A binder for this site has to cover a largely oily surface spread across several helices while getting along with the charged side chains around it. The target is a CBS domain-containing protein from unclassified Candidatus Altiarchaeales, and the binder is a 90-residue minibinder.

Target sequence: MERDEFLEKVKRFYLVPAREIMSHDFPAVKRDEPIKKVIREISRQSVDHLWVVDSDNKAIGIVTEKDLLDGIKKPLFGEDIAWGALEIKSLLYRDVKTVEDMMTSRLFKCEPDTHLKEIVKLMVDNRIRHLPVIERGLPVGEITIDRIIKLVDKEFFD

Starting binder: SSEKERARLRVIRMLVAGLQRTVAQLIREVEESDDADKELLRLLRFLRSRLRIIRARMDRDGSVSEDDIASVEFINEFVDLAKQVIRRSR

In silico complex, binder last:
């Protein structure tokens, strides 16, 4: 690929707006749901994350599969547990613990017209893998690094 | 200025060398994965090829063009994205 052709493709790629790359799937749970329901939903839907929404359907957080695993590990290392392994797993996610207790509440967001250059910078600078696309205060989709890589593959290769 | 150009060349050359090492390691990690991501692997191999070309051009010319600086900045951003996918840091 010639140098000029590569940079022209980069420039065009970076002008792609979020609405053209986003997934319209927005897997979500309510903030007051028990954590064990979230564990089931992540497994059942074969996703690595769920968005957290309030009663107005506004995105207020995210729970990832990694966050759930870290939550299990921390109680085991910090508590004296005398129960069997199966009962330990059940007790580590007590019925009173909710999605809101474990979610990441600081969300970075973009809009349907946000260009991919800004999106890539935001995700790199803040080390995020999932970015909600918000229109008029409500989620309309999401962007993942996997979708960005697939767009690069489509735009730069056969 | 000539001194400014030489300083930029040193910085870019160091960055390219670091990126070459990082990309080589990421390629090995993807190839060793049970779930080899074909699109990610193709991207990494492409970035490796671009880095080699840029390195060779800098060595030949004793300088670095603005186009090559822009290319390295793009490559750096996509190497960072690839790291996030492969190492699942979030």
């Amino acid at each position: 690929m010639e140098r000029d052709e590569f940079l022209e493709k980069v420039k065009r790629f970076y002008l792609v707006p979020a609405r053209e790359i986003m997934s319209h799937d927005f897997p979500a749970v309510k903030r007051d749901e028990p954590i064990k329901k979230v564990i089931r939903e992540i497994s059942r839907q074969s996703v690595d994350h769920l968005w957290v929404v309030d009663s107005d359907n506004k995105a207020i957080g995210i729970v990832t599969e990694k966050d759930l695993l870290d939550g299990i590990k921390k109680p085991l290392f910090g508590e004296d547990i005398a129960w069997g392994a199966l009962e330990i797993k059940s007790l580590l996610y007590r019925d009173v613990k909710t999605v809101e207790d474990m979610m990441t509440s600081r969300l970075f967001k973009c809009e349907p017209d946000t260009h991919l250059k800004e999106i890539v910078k935001l995700m790199v600078d803040n080390r995020i893998r999932h970015l909600p696309v918000i229109e008029r205060g409500l989620p309309v989709g999401e962007i993942t690094i996997d979708r960005i890589i697939k767009l690069v593959d489509k735009e730069f290769f056969d | 200025s000539s001194e400014k150009e030489r300083a930029r060349l040193r910085v870019i050359r160091m960055l390219v060398a670091g990126l070459q090492r990082t990309v080589a390691q990421l390629i090995r990690e993807v190839e060793e994965s049970d779930d080899a991501d074909k699109e990610l692997l193709r991207l990494l191999r492409f970035l490796r090829s671009r880095l080699r070309i840029i390195r060779a051009r800098m060595d030949r010319d004793g300088s670095v063009s603005e186009d090559d600086i822009a290319s390295v900045e793009f490559i750096n951003e996509f190497v960072d994205l690839a790291k996030q996918v492969i190492r699942r840091s979030r």

Every structure and outcome here comes from computation, with no measurement behind it. Each round makes two swaps in the binder and compares the result with the baseline, the best design so far.

Q: Binder Glu39 lies against the target's like-charged Asp153, and Arg50 rests on target Phe6. What do E39L and R50Q do?

A: Predicted affinity is essentially unchanged, so the baseline stays. Leu39 touches target Ile149, Lys150 and Asp153, while Gln50 keeps the Phe6 contact. Removing a likely repulsion brings no net gain in this pairing.

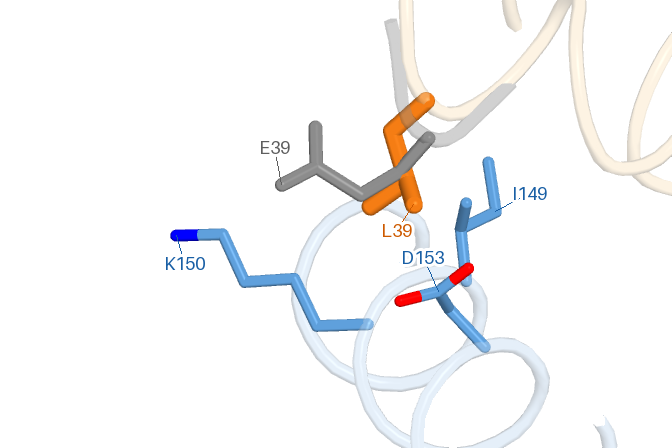
E39L beside target Ile149, Lys150 and Asp153, with the old side chain gray, the new one orange and target residues blue. Only one of the repeated predictions is pictured each time, with dashes for its possible hydrogen bonds; the text counts only contacts that most of the models share.

Q: Binder Arg57 faces the target's Arg3, and Phe78 nestles among target Phe13, Val120, Ile148 and Val152. How do R57D and F78Y fare?

A: The modelled interaction gets weaker, and both are dropped. Asp57 forms a salt bridge with Arg3, and Tyr78 keeps the same neighbours. Placing a hydroxyl in oily surroundings may cost more than the bridge returns.

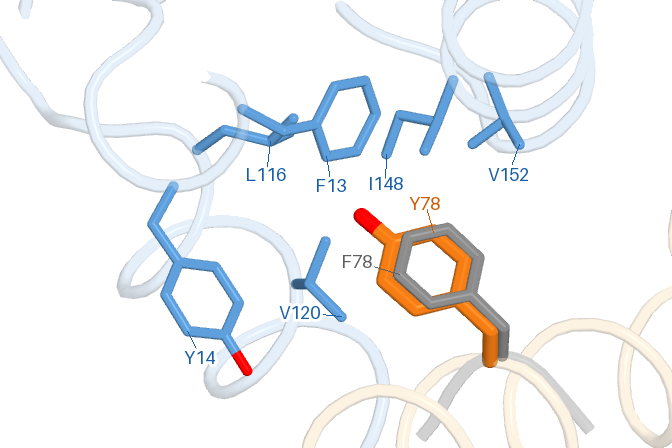
F78Y among target Phe13, Val120, Ile148 and Val152.

Q: What about L43R and F74Q? Binder Leu43 touches target Ile149, and Phe74 spans target Phe6, Val10, Tyr14 and Phe156.

A: The variant underperforms badly in silico and is discarded. No reliable bound arrangement emerges. Both swaps put polar groups on hydrophobic surface, so either could be responsible.

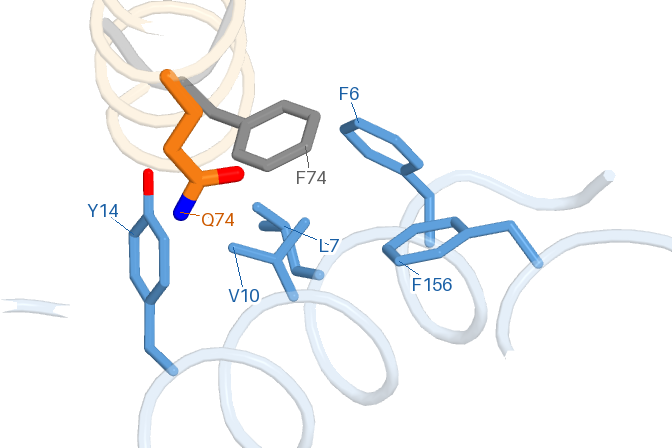
F74Q laid onto the baseline pose, near target Phe6, Val10, Tyr14 and Phe156.

Q: Binder Asp68 grazes target Arg3, while Leu81 covers target Val120, Val124 and Ile145. What follows from D68E and L81D?

A: Predicted affinity decreases sharply, and the baseline stands. The binder's placement is uncertain, but burying a carboxylate at 81 seems a likelier cause than lengthening the acid at 68.

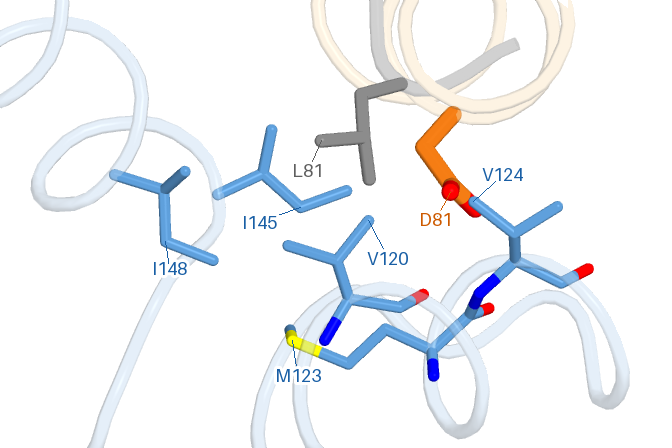
L81D superimposed on the baseline pose, near target Val120, Val124 and Ile145.

Q: With binder Arg50 on target Phe6 and Asp80 on target Val124, how do R50L and D80S compare?

A: The pair is inferior by the score and is not kept. There is no dependable model of the complex, and the old contacts do not explain the loss.

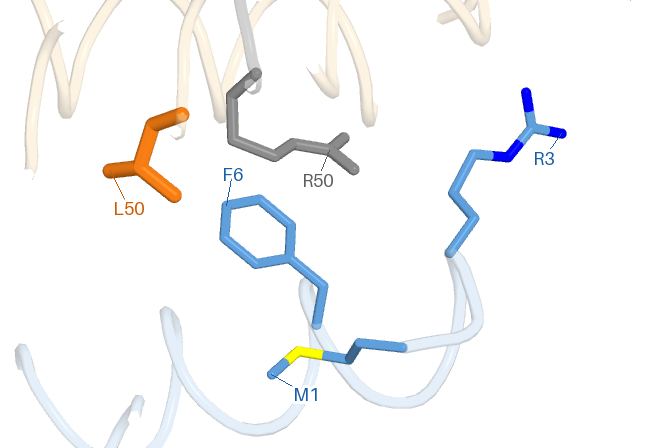
R50L near target Met1, Arg3 and Phe6.

Q: Binder Arg42 forms a salt bridge with target Asp153 and leans on Phe157; Ala70 just brushes target Leu7. What happens with R42E and A70I?

A: The modelled interaction weakens, leaving the baseline in place. The new contacts cannot be trusted, but Glu42 would plausibly turn attraction to Asp153 into repulsion. The bulk of Ile70 may also matter.

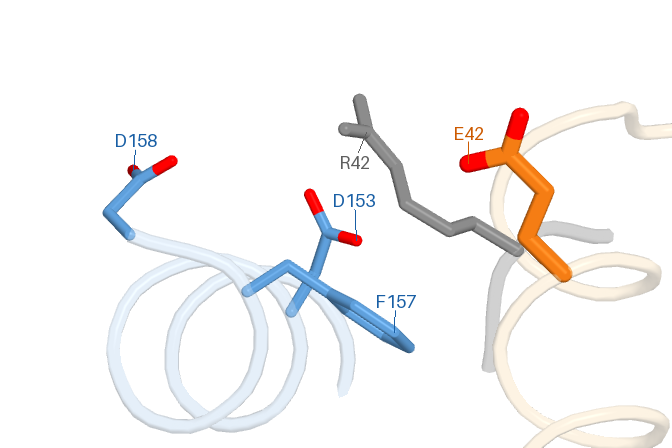
R42E near target Asp153, Phe157 and Asp158.

Q: Binder Phe46 meets target Phe6, Phe156 and Phe157. Gln84 touches target Arg127 and Ile145 and hydrogen-bonds to the Ile128 backbone. What do F46L and Q84M bring?

A: Predicted affinity increases greatly, and this becomes the baseline. Leu46 retains Phe156 and Phe157. Met84 lies against target Val124, Arg127, Ile128 and Ile145, with a backbone hydrogen bond to Arg129. Flexible, nonpolar methionine probably suits that patch, and leucine may fit more easily among the rings, though their contributions cannot be separated.

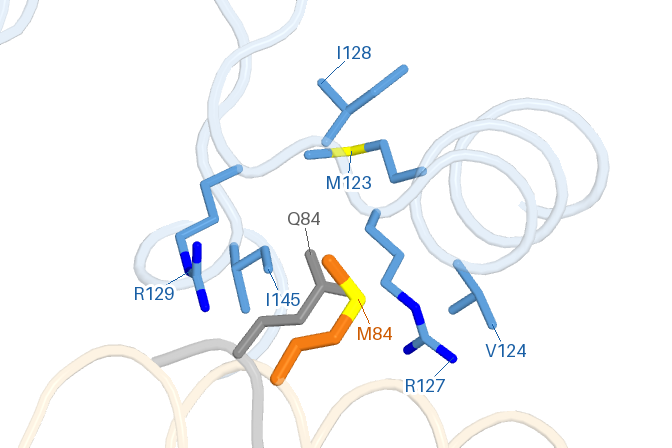
Q84M among target Val124, Arg127, Ile128, Arg129 and Ile145.

Q: Binder Leu43 now touches target Val152, Asp153, Phe156 and Phe157, and Asp67 touches target Leu7. How do L43Y and D67W perform?

A: The modelled interaction gets much weaker, so neither is retained. No convincing pose is found. Either large ring could crowd the interface, particularly at the well-surrounded position 43.

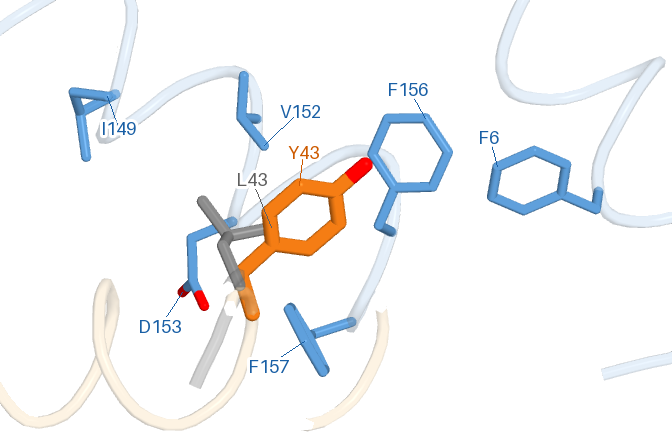
L43Y near target Val152, Asp153, Phe156 and Phe157.

Q: Binder Phe78 currently rests on target Val152, and Asp80 on target Val124. What is the effect of F78Y with D80L?

A: This variant is far inferior by the score and is set aside. Both positions keep their partners, so the contacts offer no explanation. Tyr78 has now appeared in two losses, which casts suspicion on its hydroxyl without isolating it.

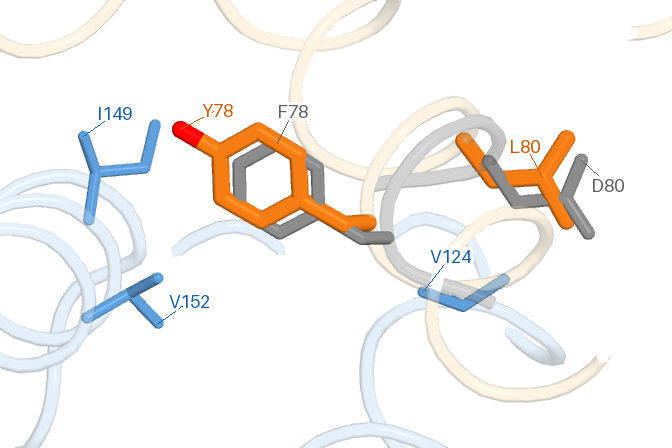
F78Y and D80L with target Val124, Ile149 and Val152.

Q: Binder Arg50 and Ile75 both contact target Phe6. Where do R50W and I75A lead?

A: Predicted affinity decreases, and the baseline holds. Trp50 reaches target Arg3 as well as Phe6, but Ala75 has no lasting contact, and binder Ser71 also loses Phe6. Thinner packing around that ring may be the cost.

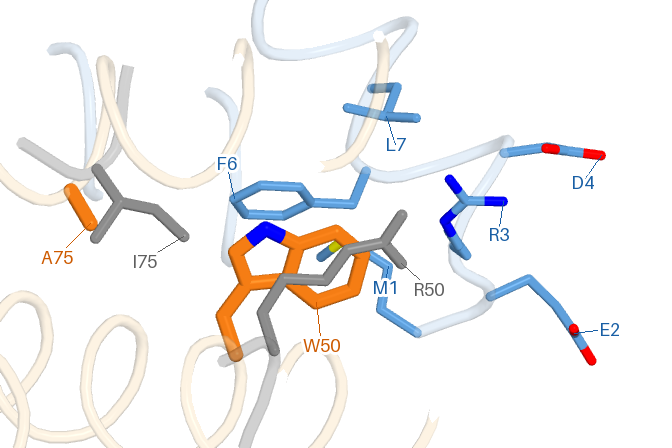
R50W and I75A near target Arg3, Phe6 and Leu7.

Q: Binder Leu40 only skims target Ile149, and Ser71 sits against target Phe6. What do L40Q and S71D change?

A: The design underperforms by a wide margin in silico and is dropped. Its pose is unresolved. An acid pressed against Phe6 is a plausible cause, though losing Leu40 could also unsettle the binder's own fold.

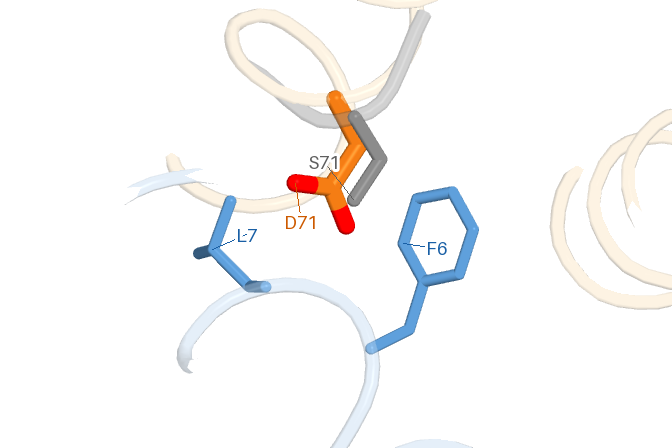
S71D placed on the baseline pose, beside target Phe6 and Leu7.

Q: Binder Arg50 touches target Phe6, and Arg88 lies against target Arg129. How does R50Q do alongside R88A?

A: The pair is superior by the score and is carried forward. Gln50 stays on Phe6, while Ala88 hardly reaches target Lys66 and Arg129. Relief of repulsion between the arginines is a reasonable guess, since R50Q brought no gain with its earlier partner, albeit on a different baseline.

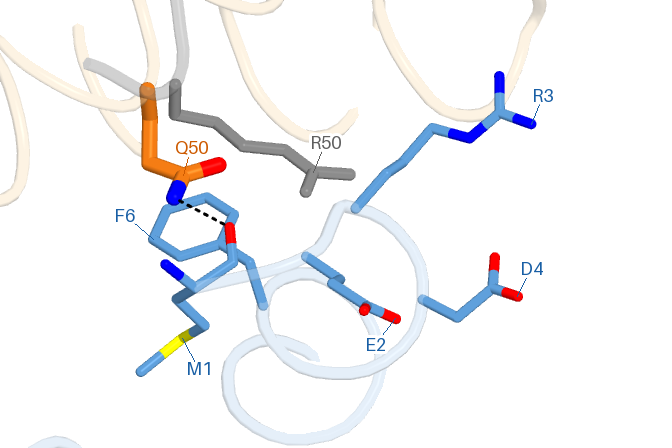
R50Q near target Met1, Arg3 and Phe6.

Q: Binder Ser71 contacts target Phe6, and Val85 contacts target Ile145. What comes of S71I and V85K?

A: The modelled interaction gets stronger, giving a new baseline. Ile71 covers target Arg3, Phe6 and Leu7. Lys85 forms a salt bridge with target Asp146 and lies along Ile149. Added hydrophobic packing and a matched charge could each contribute.

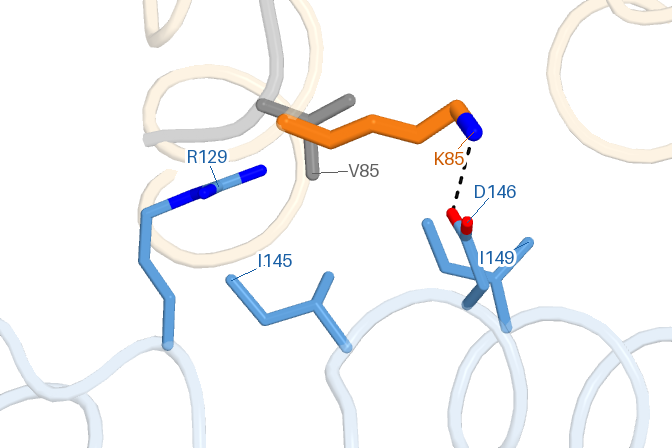
V85K near target Ile145, Asp146 and Ile149.

Q: Binder Glu39 sits by target Asp153, and Asp67 touches target Arg3 and Leu7 close to Asp4. What do E39P and D67Q do?

A: The variant performs about equally in silico and is not adopted. Pro39 still touches Asp153, and Gln67 still touches Arg3 and Leu7. The two acid pairings disappear, but perhaps water already screens them.

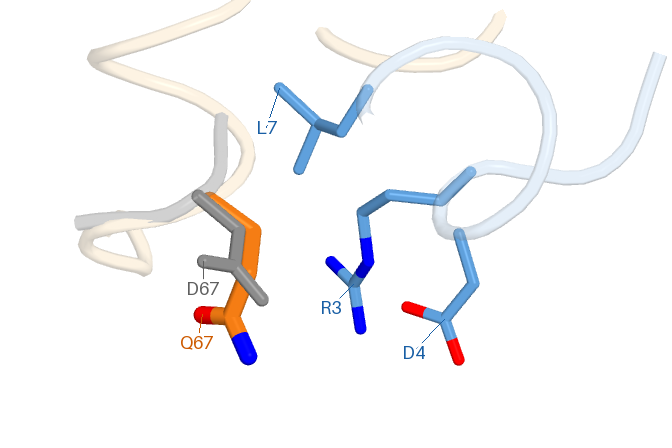
D67Q beside target Arg3, Asp4 and Leu7.

Q: Binder Asp80 touches target Val124, while Lys83 has no consistent target partner. How do D80S and K83R turn out?

A: Predicted affinity holds level, and the baseline remains. Ser80 keeps Val124, and Arg83 finds no stable contact. Serine appears tolerated here, hinting that R50L drove the earlier loss with D80S, although the baseline has since changed.

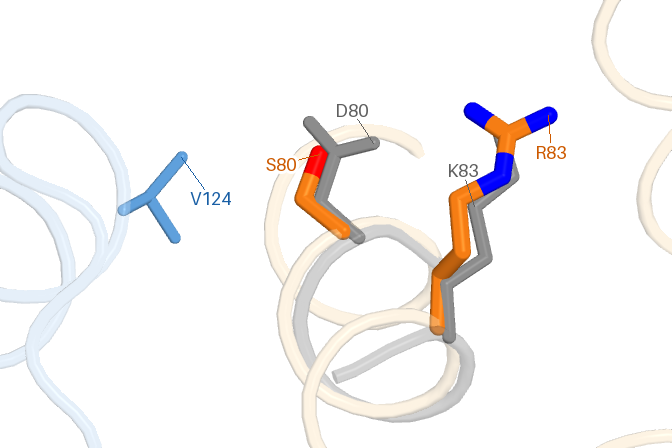
D80S and K83R with target Val124.

The best design overall carries F46L, Q84M, R50Q, R88A, S71I and V85K. It is far superior to the start by the score, and its interface is confidently predicted.

Final binder: SSEKERARLRVIRMLVAGLQRTVAQLIREVEESDDADKELLRLLRLLRSQLRIIRARMDRDGSVSEDDIAIVEFINEFVDLAKMKIRASR

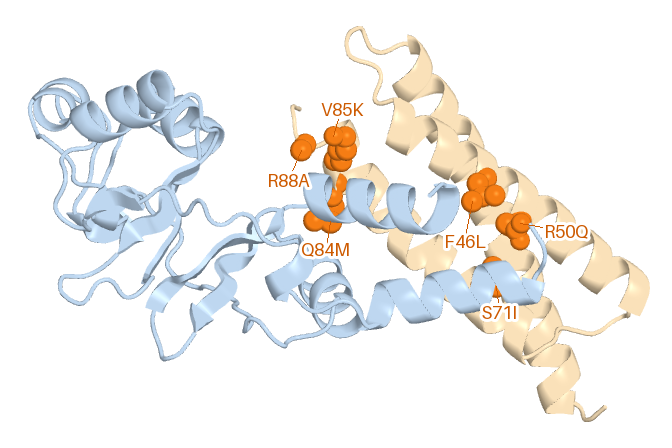
The whole final complex, with the target pale blue, the binder pale orange and side chains that differ from the start as orange spheres.

Because swaps came in pairs, preferences at single positions remain inferences. The predictions favor a hydrophobic core from the binder's second and third helices: Leu43 and Leu46 against target Phe157 and its neighbours, Ile71 and Phe74 around target Phe6, Phe78 on target Val152, and Leu81 and Met84 over the target's Val120, Val124 and Ile145 patch.

Around that core, they favor positive binder residues at 42 and 85, facing target Asp153 and Asp146, polar glutamine at 50, and a small neutral residue at 88 near target Arg129. Binder positions 39 and 67 appear more forgiving. The changes to avoid, on these predictions, are acids at 42, 71 or 81, arginine or tyrosine at 43, glutamine at 74, tyrosine at 78 and trimming Ile75 to alanine.